Mutating a nanobody against uroporphyrinogen-III synthase

The starting design was a nanobody of 114 residues, aimed at uroporphyrinogen-III synthase from Lachnospiraceae. All the structures and binding changes here came from a computational model, and none was observed experimentally.

Target sequence: MEVPAIATVPYMQQPGIRRALDQLEDYSWVVFTSQVGVRIFFEEMAENDVDVRRLSGVHLAVIGEGTRKALRERGILADLMPEVYEGEALAEALIRQGIRGKKILIPRAAKGNQMLVPMLEGAGAYVEDLPIYETVYRECQSIDLKEEFAGGRIDCVVFTSASTVDGFAAVTGGIDYKKVKAACIGRQTQERARQYGMQCYVAEKATIDSLVELTERIKEDEKETQKIKRM

Starting nanobody: QVQLQESGGGLVQAGGSLRLSCAASGSTFGIEGMGWYRQAPGKQREFVAISADDKILYAGSVKGRFTISRDNAKNTVYLQMNSLEPEDTAVYYCNVYDYGFRYWGQGTQVTVSA

Co-folded model of the target and the binder:
């Protein structure tokens, strides 16, 4: 039996990010590993009335070109980008800058590269690895799915097989499946989700990357709707 | 929440060996990375070894003497410490990543006598 998968909304009321923003000048580096991390971090700055000039003494590192462009769109040039867009290469590039005794903030997904933090800490940095969103799915056995849907905390559910659709349905009997947005890896998964009455979306390619892109598109549509309702 | 149980520390003469273990329980998301840090008296906690994403990283001071391994079915990480030196004396802490959050054990004392 396969465990169902969920893509969840980035949580915006993270107390750790407020504390980091209050002490922003204490960091030598802020490190971004995704475009989403940049977006959410600066949205939190704006929401907390934190002026971008508070970063003037702080160096910014990015994992790759997409993340660099996200900063540039906000008028900010990254100080460091590795030649290879991987967490280990980013860590090596930071280590070459001399990070012993320095404070480093990493506002990123809850699940990210597992070597980045140990490498930086092994080189003597004080690292604050701050989870500010969830970009992939998590196994649903640790959460009450009915309560999460009722609370509006789930944008969509990610399905990687027809079996994961069946597993989701087995634990969620009684919810309104017409309100469930199903991000499906392929057509067979899509057809199974449709049989339950879900709002089905299918990735252009049967790859995790394509599925992630699909979930981000679904999330953007949700944000537009929420902005309209609050007017 | 993840609960960590460390064992295997103790007193050993220089040149000796010890094997540390750390069992993780209570996780519902699956353990992503497991590793070891240590803290000697009067020093900051320092990295020793980690096993994550089918990769292993060692601190330079222990490379070639220590070997990390995992039993993923038991959510248990091991540290085989060979050719121990007095400078390896420290409290050794298990460190576990479960869905991006770090958990720490209470530590186990390793003492290497000359």
């Amino acid at each position: 039996m396969e465990v169902p998968a969920i893509a969840t909304v980035p949580y915006m009321q993270q107390p750790g990010i407020r504390r980091a923003l209050d002490q922003l000048e204490d960091y030598s580096w802020v490190v971004f590993t995704s475009q989403v991390g940049v977006r959410i971090f600066f949205e939190e700055m704006a929401e907390n009335d934190v002026d971008v000039r508070r970063l003037s003494g702080v160096h910014l590192a990015v994992i790759g070109e997409g993340t660099r462009k996200a900063l540039r769109e906000r008028g900010i040039l990254a100080d460091l980008m590795p030649e290879v867009y991987e967490g280990e290469a980013l860590a090596e590039a930071l280590i070459r800058q001399g990070i012993r005794g320095k404070k480093i903030l990493i506002p990123r997904a809850a699940k990210g590269n597992q070597m980045l933090v140990p490498m930086l800490e092994g080189a003597g940095a004080y690292v604050e690895d701050l989870p500010i969103y969830e970009t992939v799915y998590r196994e649903c056995q640790s959460i009450d799915l009915k309560e999460e849907f009722a609370g509006g905390r789930i944008d969509c559910v990610v399905f990687t097989s027809a079996s994961t659709v069946d597993g989701f349905a087995a634990v969620t009997g009684g919810i309104d499946y017409k309100k469930v947005k199903a991000a499906c890896i392929g057509r067979q998964t899509q057809e199974r989700a449709r049989q339950y009455g879900m709002q089905c979306y299918v990735a252009e390619k049967a790859t995790i990357d394509s599925l992630v892109e699909l979930t981000e598109r679904i999330k953007e549509d949700e944000k537009e709707t929420q902005k309209i309702k609050r007017m | 929440q993840v609960q960590l149980q460390e064992s295997g520390g103790g007193l050993v003469q220089a040149g000796g060996s010890l094997r540390l273990s750390c069992a993780a329980s209570g996780s519902t998301f699956g353990i992503e990375g497991m590793g070891w840090y240590r803290q000697a008296p009067g020093k900051q906690r320092e990295f020793v070894a980690i096993s994550a994403d089918d990769k292993i990283l060692y601190a330079g001071s222990v490379k070639g003497r220590f070997t990390i391994s995992r039993d993923n079915a038991k959510n248990t990480v091991y540290l085989q410490m060979n050719s121990l030196e007095p400078e390896d004396t420290a409290v050794y802490y298990c460190n576990v990543y479960d869905y991006g959050f770090r958990y720490w054990g209470q530590g186990t004392q390793v003492t290497v006598s000359a």

I number sequentially along each chain, not by an antibody scheme. The nanobody sat on a target helix and the strands and loops beside it, using its framework as well as its CDR loops. CDR2 covered target Q114, M115, P118 and M119 and made a salt bridge to target E88, while CDR1 met target K111 and Q114. Framework F47 lay against target P118 and G122, and framework Y37 and Q44 hydrogen-bonded to target E121 and Y126, respectively. CDR3 reached target A110, Q114, P131 and E134, and its R102 paired with target E121.

Each candidate was built from and compared with the best design up to that point, which I call the template. Mutated positions are always the nanobody's.

1. The first mutation was I to F at position 50, in CDR2, where the isoleucine rested on target M115 and P118. Under this variant, interaction with the target was predicted to be strongly favored, and it became the template. The phenylalanine touched the same residues, probably covering them more fully, since a flat aromatic ring suits both methionine and proline. Nanobody G33 also gained a backbone hydrogen bond to target Q114, while nanobody G100 lost its bond to the backbone of target A110.

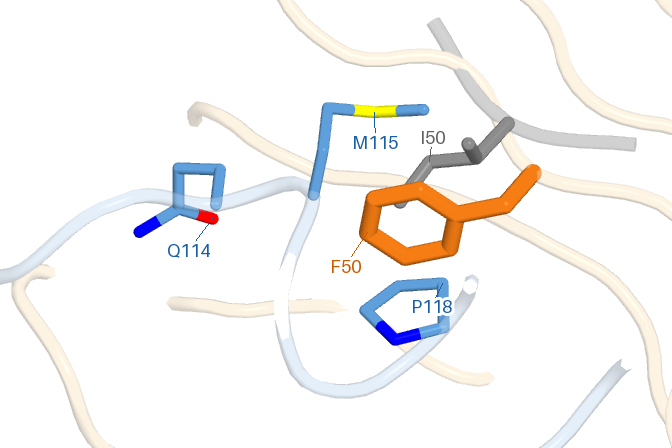
I to F at position 50 with target Q114, M115 and P118, showing the old side chain in gray, the new one in orange and target residues in blue. Throughout, dashed lines are the polar contacts of just the one model drawn; only those that persist from model to model count as bonds in the text.

2. Next came F to L at position 101, in CDR3, where the ring contacted target A110 and P131. The calculations indicated that this was roughly neutral toward complex formation, so the template stayed. The leucine made no consistent contact. Nanobody Y99 lost its contacts with target A110 and T135 but gained a hydrogen bond to target E134. Either that compensated, or the ring had contributed little.

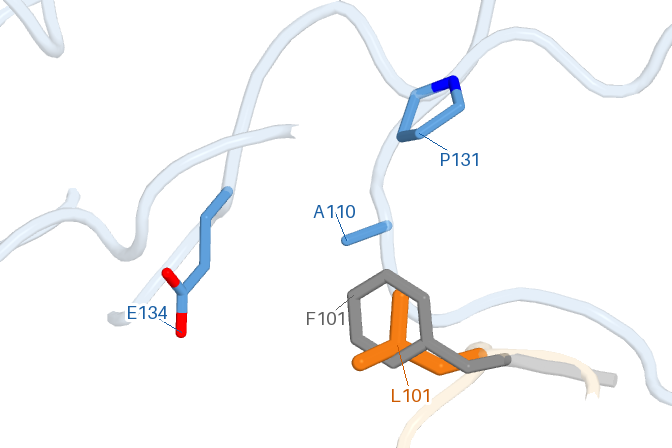
F to L at position 101, with target A110, P131 and E134.

3. This candidate had G to F at position 33, in CDR1, where the glycine backbone hydrogen-bonded to target Q114. If I had to sum up the prediction, it'd be much worse, and the mutation was dropped. The ring lay against target Q114 without that bond, and nanobody Y99 lost touch with target A110, although nanobody F47 gained contact with target E121. A rigid, greasy ring may be a poor neighbor for the glutamine's polar amide.

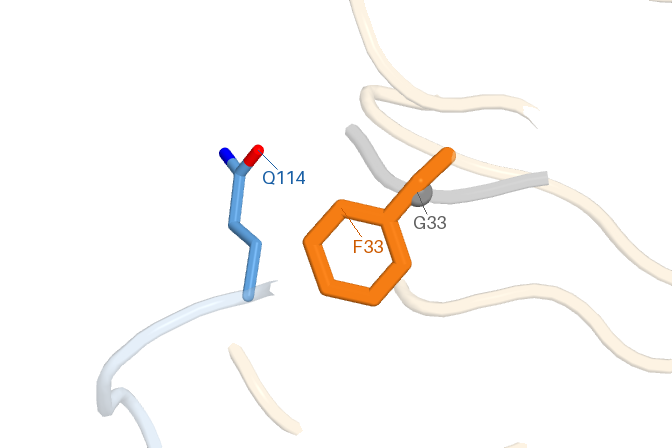
G to F at position 33, with target Q114.

4. Three mutations came together: F to I at position 50, K to L at position 55 and Y to H at position 97. In the template, F50 covered target M115 and P118, K55 paired with target E88 and touched M115, and Y97 met target Q114. With these changes, interaction was predicted to be heavily disfavored, so none was kept. The model could not place the nanobody reliably, leaving no contacts to interpret. Losing the ring at 50 and the charge at 55 were plausible causes, but this candidate could not apportion blame.

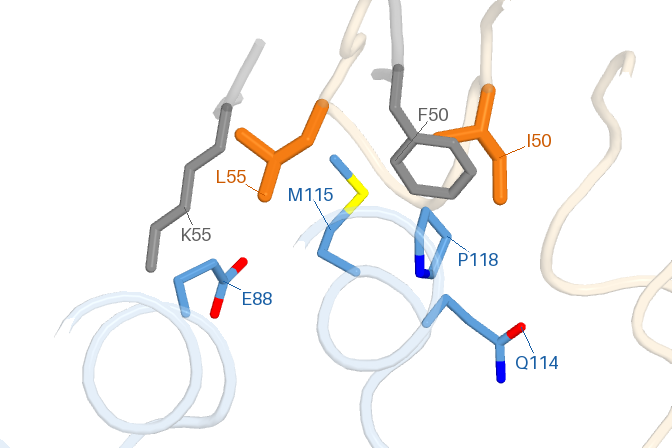
F to I at position 50 and K to L at position 55, with target E88, Q114, M115 and P118.

5. The mutation here was G to Q at position 33, again replacing the glycine whose backbone bonded to target Q114. The calculations indicated that it favored complex formation, and it became the template. The glutamine lay against target Q114. Nanobody Y97 and Y99 gained hydrogen bonds to target D129 and E134, respectively, though contacts with target T135 and A110 went. Both glutamine and phenylalanine gave up the backbone bond, so that loss alone could not explain their different outcomes. A flexible, polar side chain probably fitted here more comfortably.

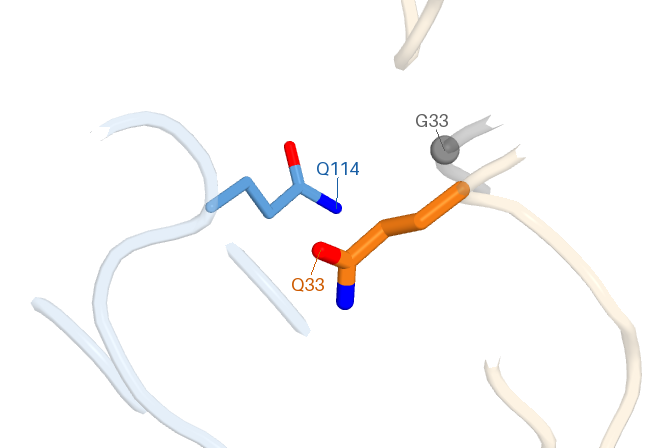
G to Q at position 33, with target Q114.

6. This candidate carried only F to I at position 50, where the ring now touched target Q114, M115 and P118. In short, the prediction was far worse, and phenylalanine stayed. Again no trustworthy binding arrangement emerged. This reversal was therefore enough to do serious harm on its own, supporting the idea that the helix surface needed the broader ring.

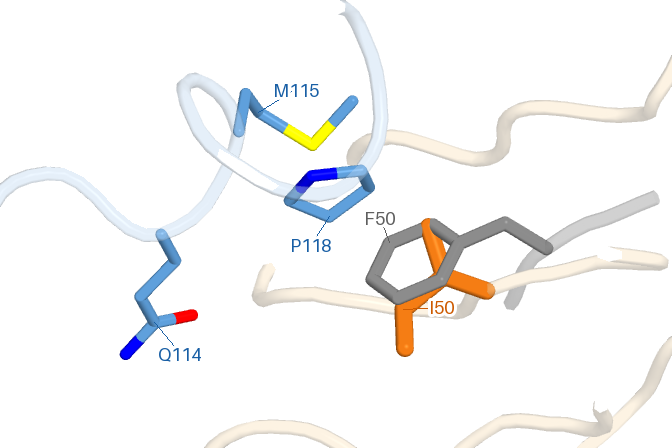
F to I at position 50, with target Q114, M115 and P118.

7. Next was K to Y at position 55, in CDR2, where the lysine formed a salt bridge with target E88 and leaned on target M115. Under this variant, interaction was expected to be strongly disfavored, and the template was unchanged. Tyrosine kept the methionine contact but lost the salt bridge, and nanobody F47 came away from target P118. A like-charge approach between nanobody E32 and target D209 also disappeared, without rescuing the candidate. The missing positive charge was the likeliest cause.

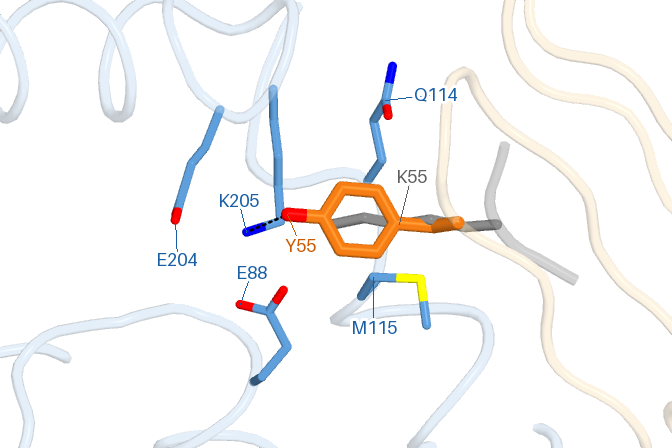
K to Y at position 55, with target E88, Q114, M115, E204 and K205.

8. This candidate combined E to N at position 32, A to G at position 52 and K to R at position 55. In the template, E32 sat near the similarly charged target D209, A52 touched target Q114, and K55 engaged target E88 and M115. The calculations indicated that the set favored complex formation, and all three entered the template. Arginine kept both of the lysine's interactions, while N32 and G52 only grazed target Q114. Nanobody D53 now lay against that glutamine, hydrogen-bonding through both backbone and side chain. Relief of charge repulsion, extra room for D53 or the arginine itself could each have helped, but none was tested alone.

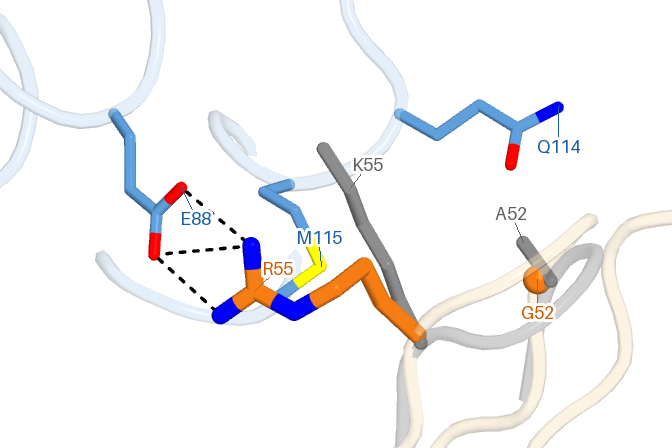
K to R at position 55 and A to G at position 52, with target E88, Q114 and M115.

9. Then came G to H at position 52, in CDR2, where the glycine just brushed target Q114. My summary of the prediction would be much worse, so glycine was retained. Histidine made its own contact with target Q114, but neighboring D53 on the nanobody lost all of its interactions with that residue. The larger side chain probably took up the room the loop needed to approach and form hydrogen bonds.

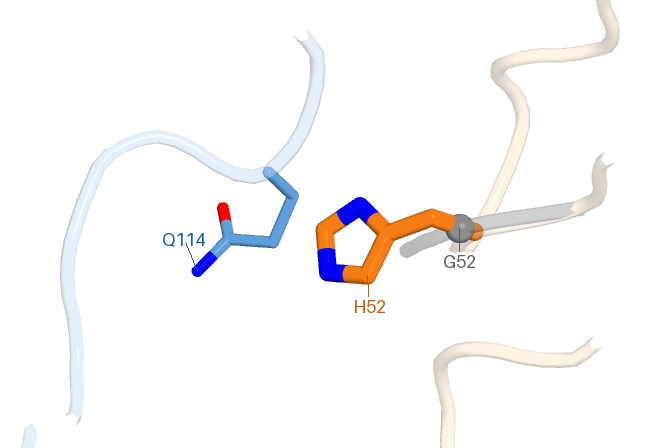
G to H at position 52, with target Q114.

10. The mutation was L to N at position 57, in CDR2, where leucine spanned target M115, P118 and M119. With this variant, interaction was predicted to be disfavored, and it was not kept. Asparagine reached only target M115. A polar amide was presumably a poor substitute for leucine on such a hydrophobic patch.

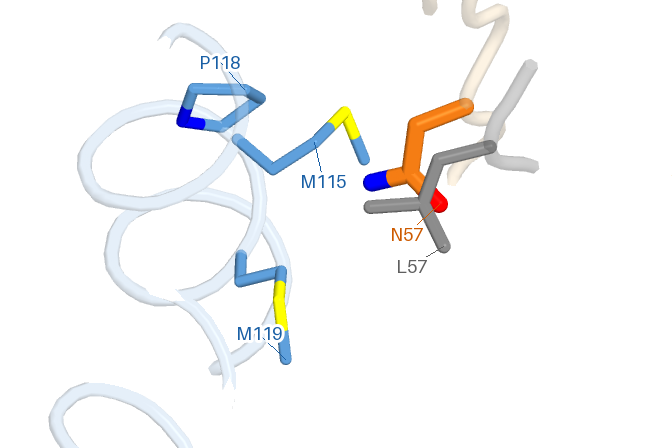
L to N at position 57, with target M115, P118 and M119.

11. This candidate had Y to W at position 97, in CDR3, where the tyrosine hydrogen-bonded to target D129. The calculations indicated that the swap was about neutral toward complex formation, so tyrosine stayed. Tryptophan also bonded to target D129 and added contact with target V117. Both side chains can donate a hydrogen bond, which may explain the tolerance, but the extra contact brought no clear benefit.

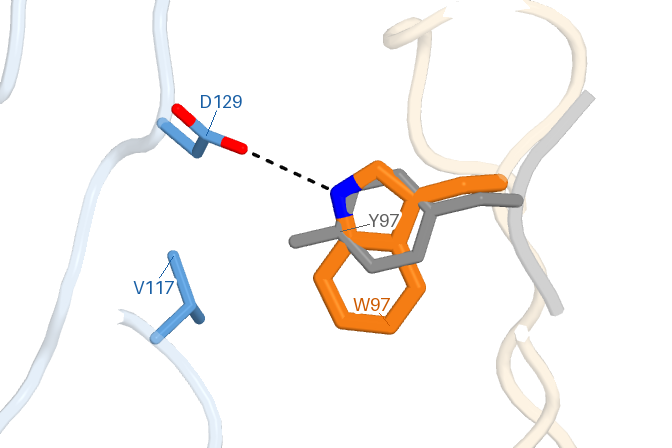
Y to W at position 97, with target V117 and D129.

12. Here the mutations were Q to L at position 33, D to T at position 53 and Y to E at position 99. The template's Q33 and D53 both met target Q114, D53 with hydrogen bonds, while Y99 bonded to and lay against target E134. Summed up, the prediction was far worse, and all three were discarded. The nanobody shifted on the target. Its L33 still touched target Q114, T53 had no lasting contact, and E99 made a backbone hydrogen bond to target K111 while sitting near the negative target D209. Nanobody R55 gained a salt bridge to target E92 but left M115, and nanobody Y97 lost its bond to target D129. Lost hydrogen bonds and charge repulsion were likely contributors, though I could not separate them.

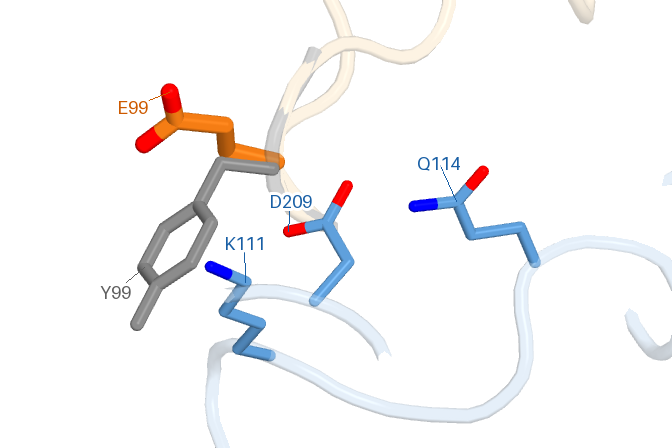
Y to E at position 99, with the old binder laid onto the new pose and target K111, Q114 and D209 drawn.

13. Next was I to T at position 56, a CDR2 residue with no regular target contact. Under this variant, interaction was predicted to be essentially unaffected, and the template stood. Threonine did not engage the target either, which probably explained the indifference.

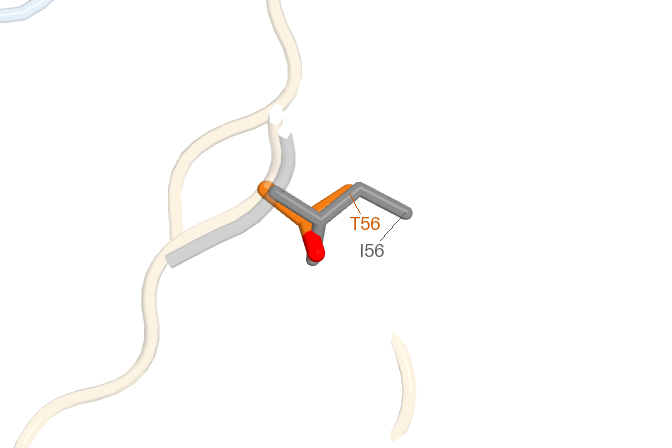
I to T at position 56, with no target residue close enough to be drawn.

14. This candidate combined N to Y at position 32, Y to L at position 97 and F to W at position 101. In the template, N32 skimmed target Q114, Y97 bonded to target D129 and F101 rested on target P131. The calculations indicated that the combination strongly disfavored complex formation, so it was dropped. Neither Y32 nor L97 held a contact, while W101 reached target Y11 and Q14 as well as P131. Nanobody D53 lost its side-chain hydrogen bond and its packing with target Q114. The lost polar contacts may have outweighed the tryptophan's wider reach, but no single mutation could be blamed.

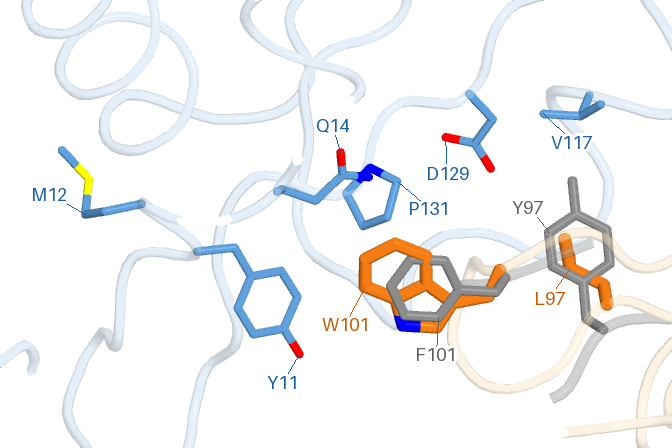
F to W at position 101 and Y to L at position 97, with target Y11, M12, Q14, V117, D129 and P131.

The best design overall was candidate 8, which had a confidently modeled interface and was predicted to bind far better than the start. It carried E to N at position 32, G to Q at position 33, I to F at position 50, A to G at position 52 and K to R at position 55.

Final nanobody: QVQLQESGGGLVQAGGSLRLSCAASGSTFGINQMGWYRQAPGKQREFVAFSGDDRILYAGSVKGRFTISRDNAKNTVYLQMNSLEPEDTAVYYCNVYDYGFRYWGQGTQVTVSA

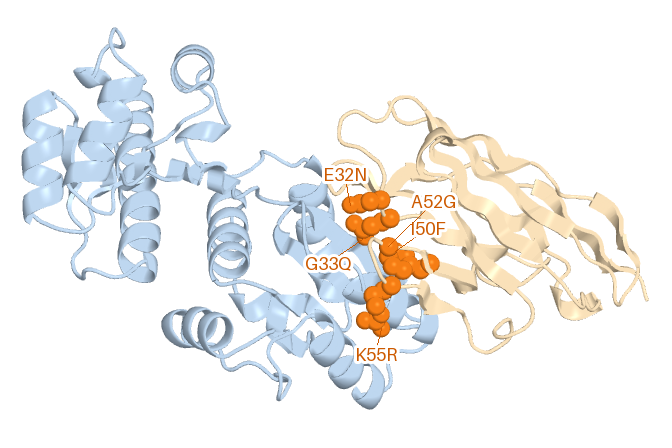
The whole final complex, with the target in pale blue, the binder in pale orange and side chains that differ from the start as orange spheres.

For this target, the predictions favored hydrophobic cover over its M115, P118 and M119, supplied by an aromatic ring at nanobody position 50 and leucine at 57. They favored a positive side chain at 55, facing target E88. Around target Q114, they preferred glutamine at 33 and a small residue at 52, leaving nanobody D53 room to hydrogen-bond. At 97, either tyrosine or tryptophan served as a donor to target D129, while 56 and 101 each tolerated the substitution tried alone there. Nanobody Y37, Q44, F47 and R102 also lined the interface, but were never mutated.

The predictions argued against isoleucine at 50, a bulky ring at 33 or 52, a polar residue at 57 and losing the charge at 55. More tentatively, since the evidence came from combined mutations, they also argued against putting acidic side chains near target D209.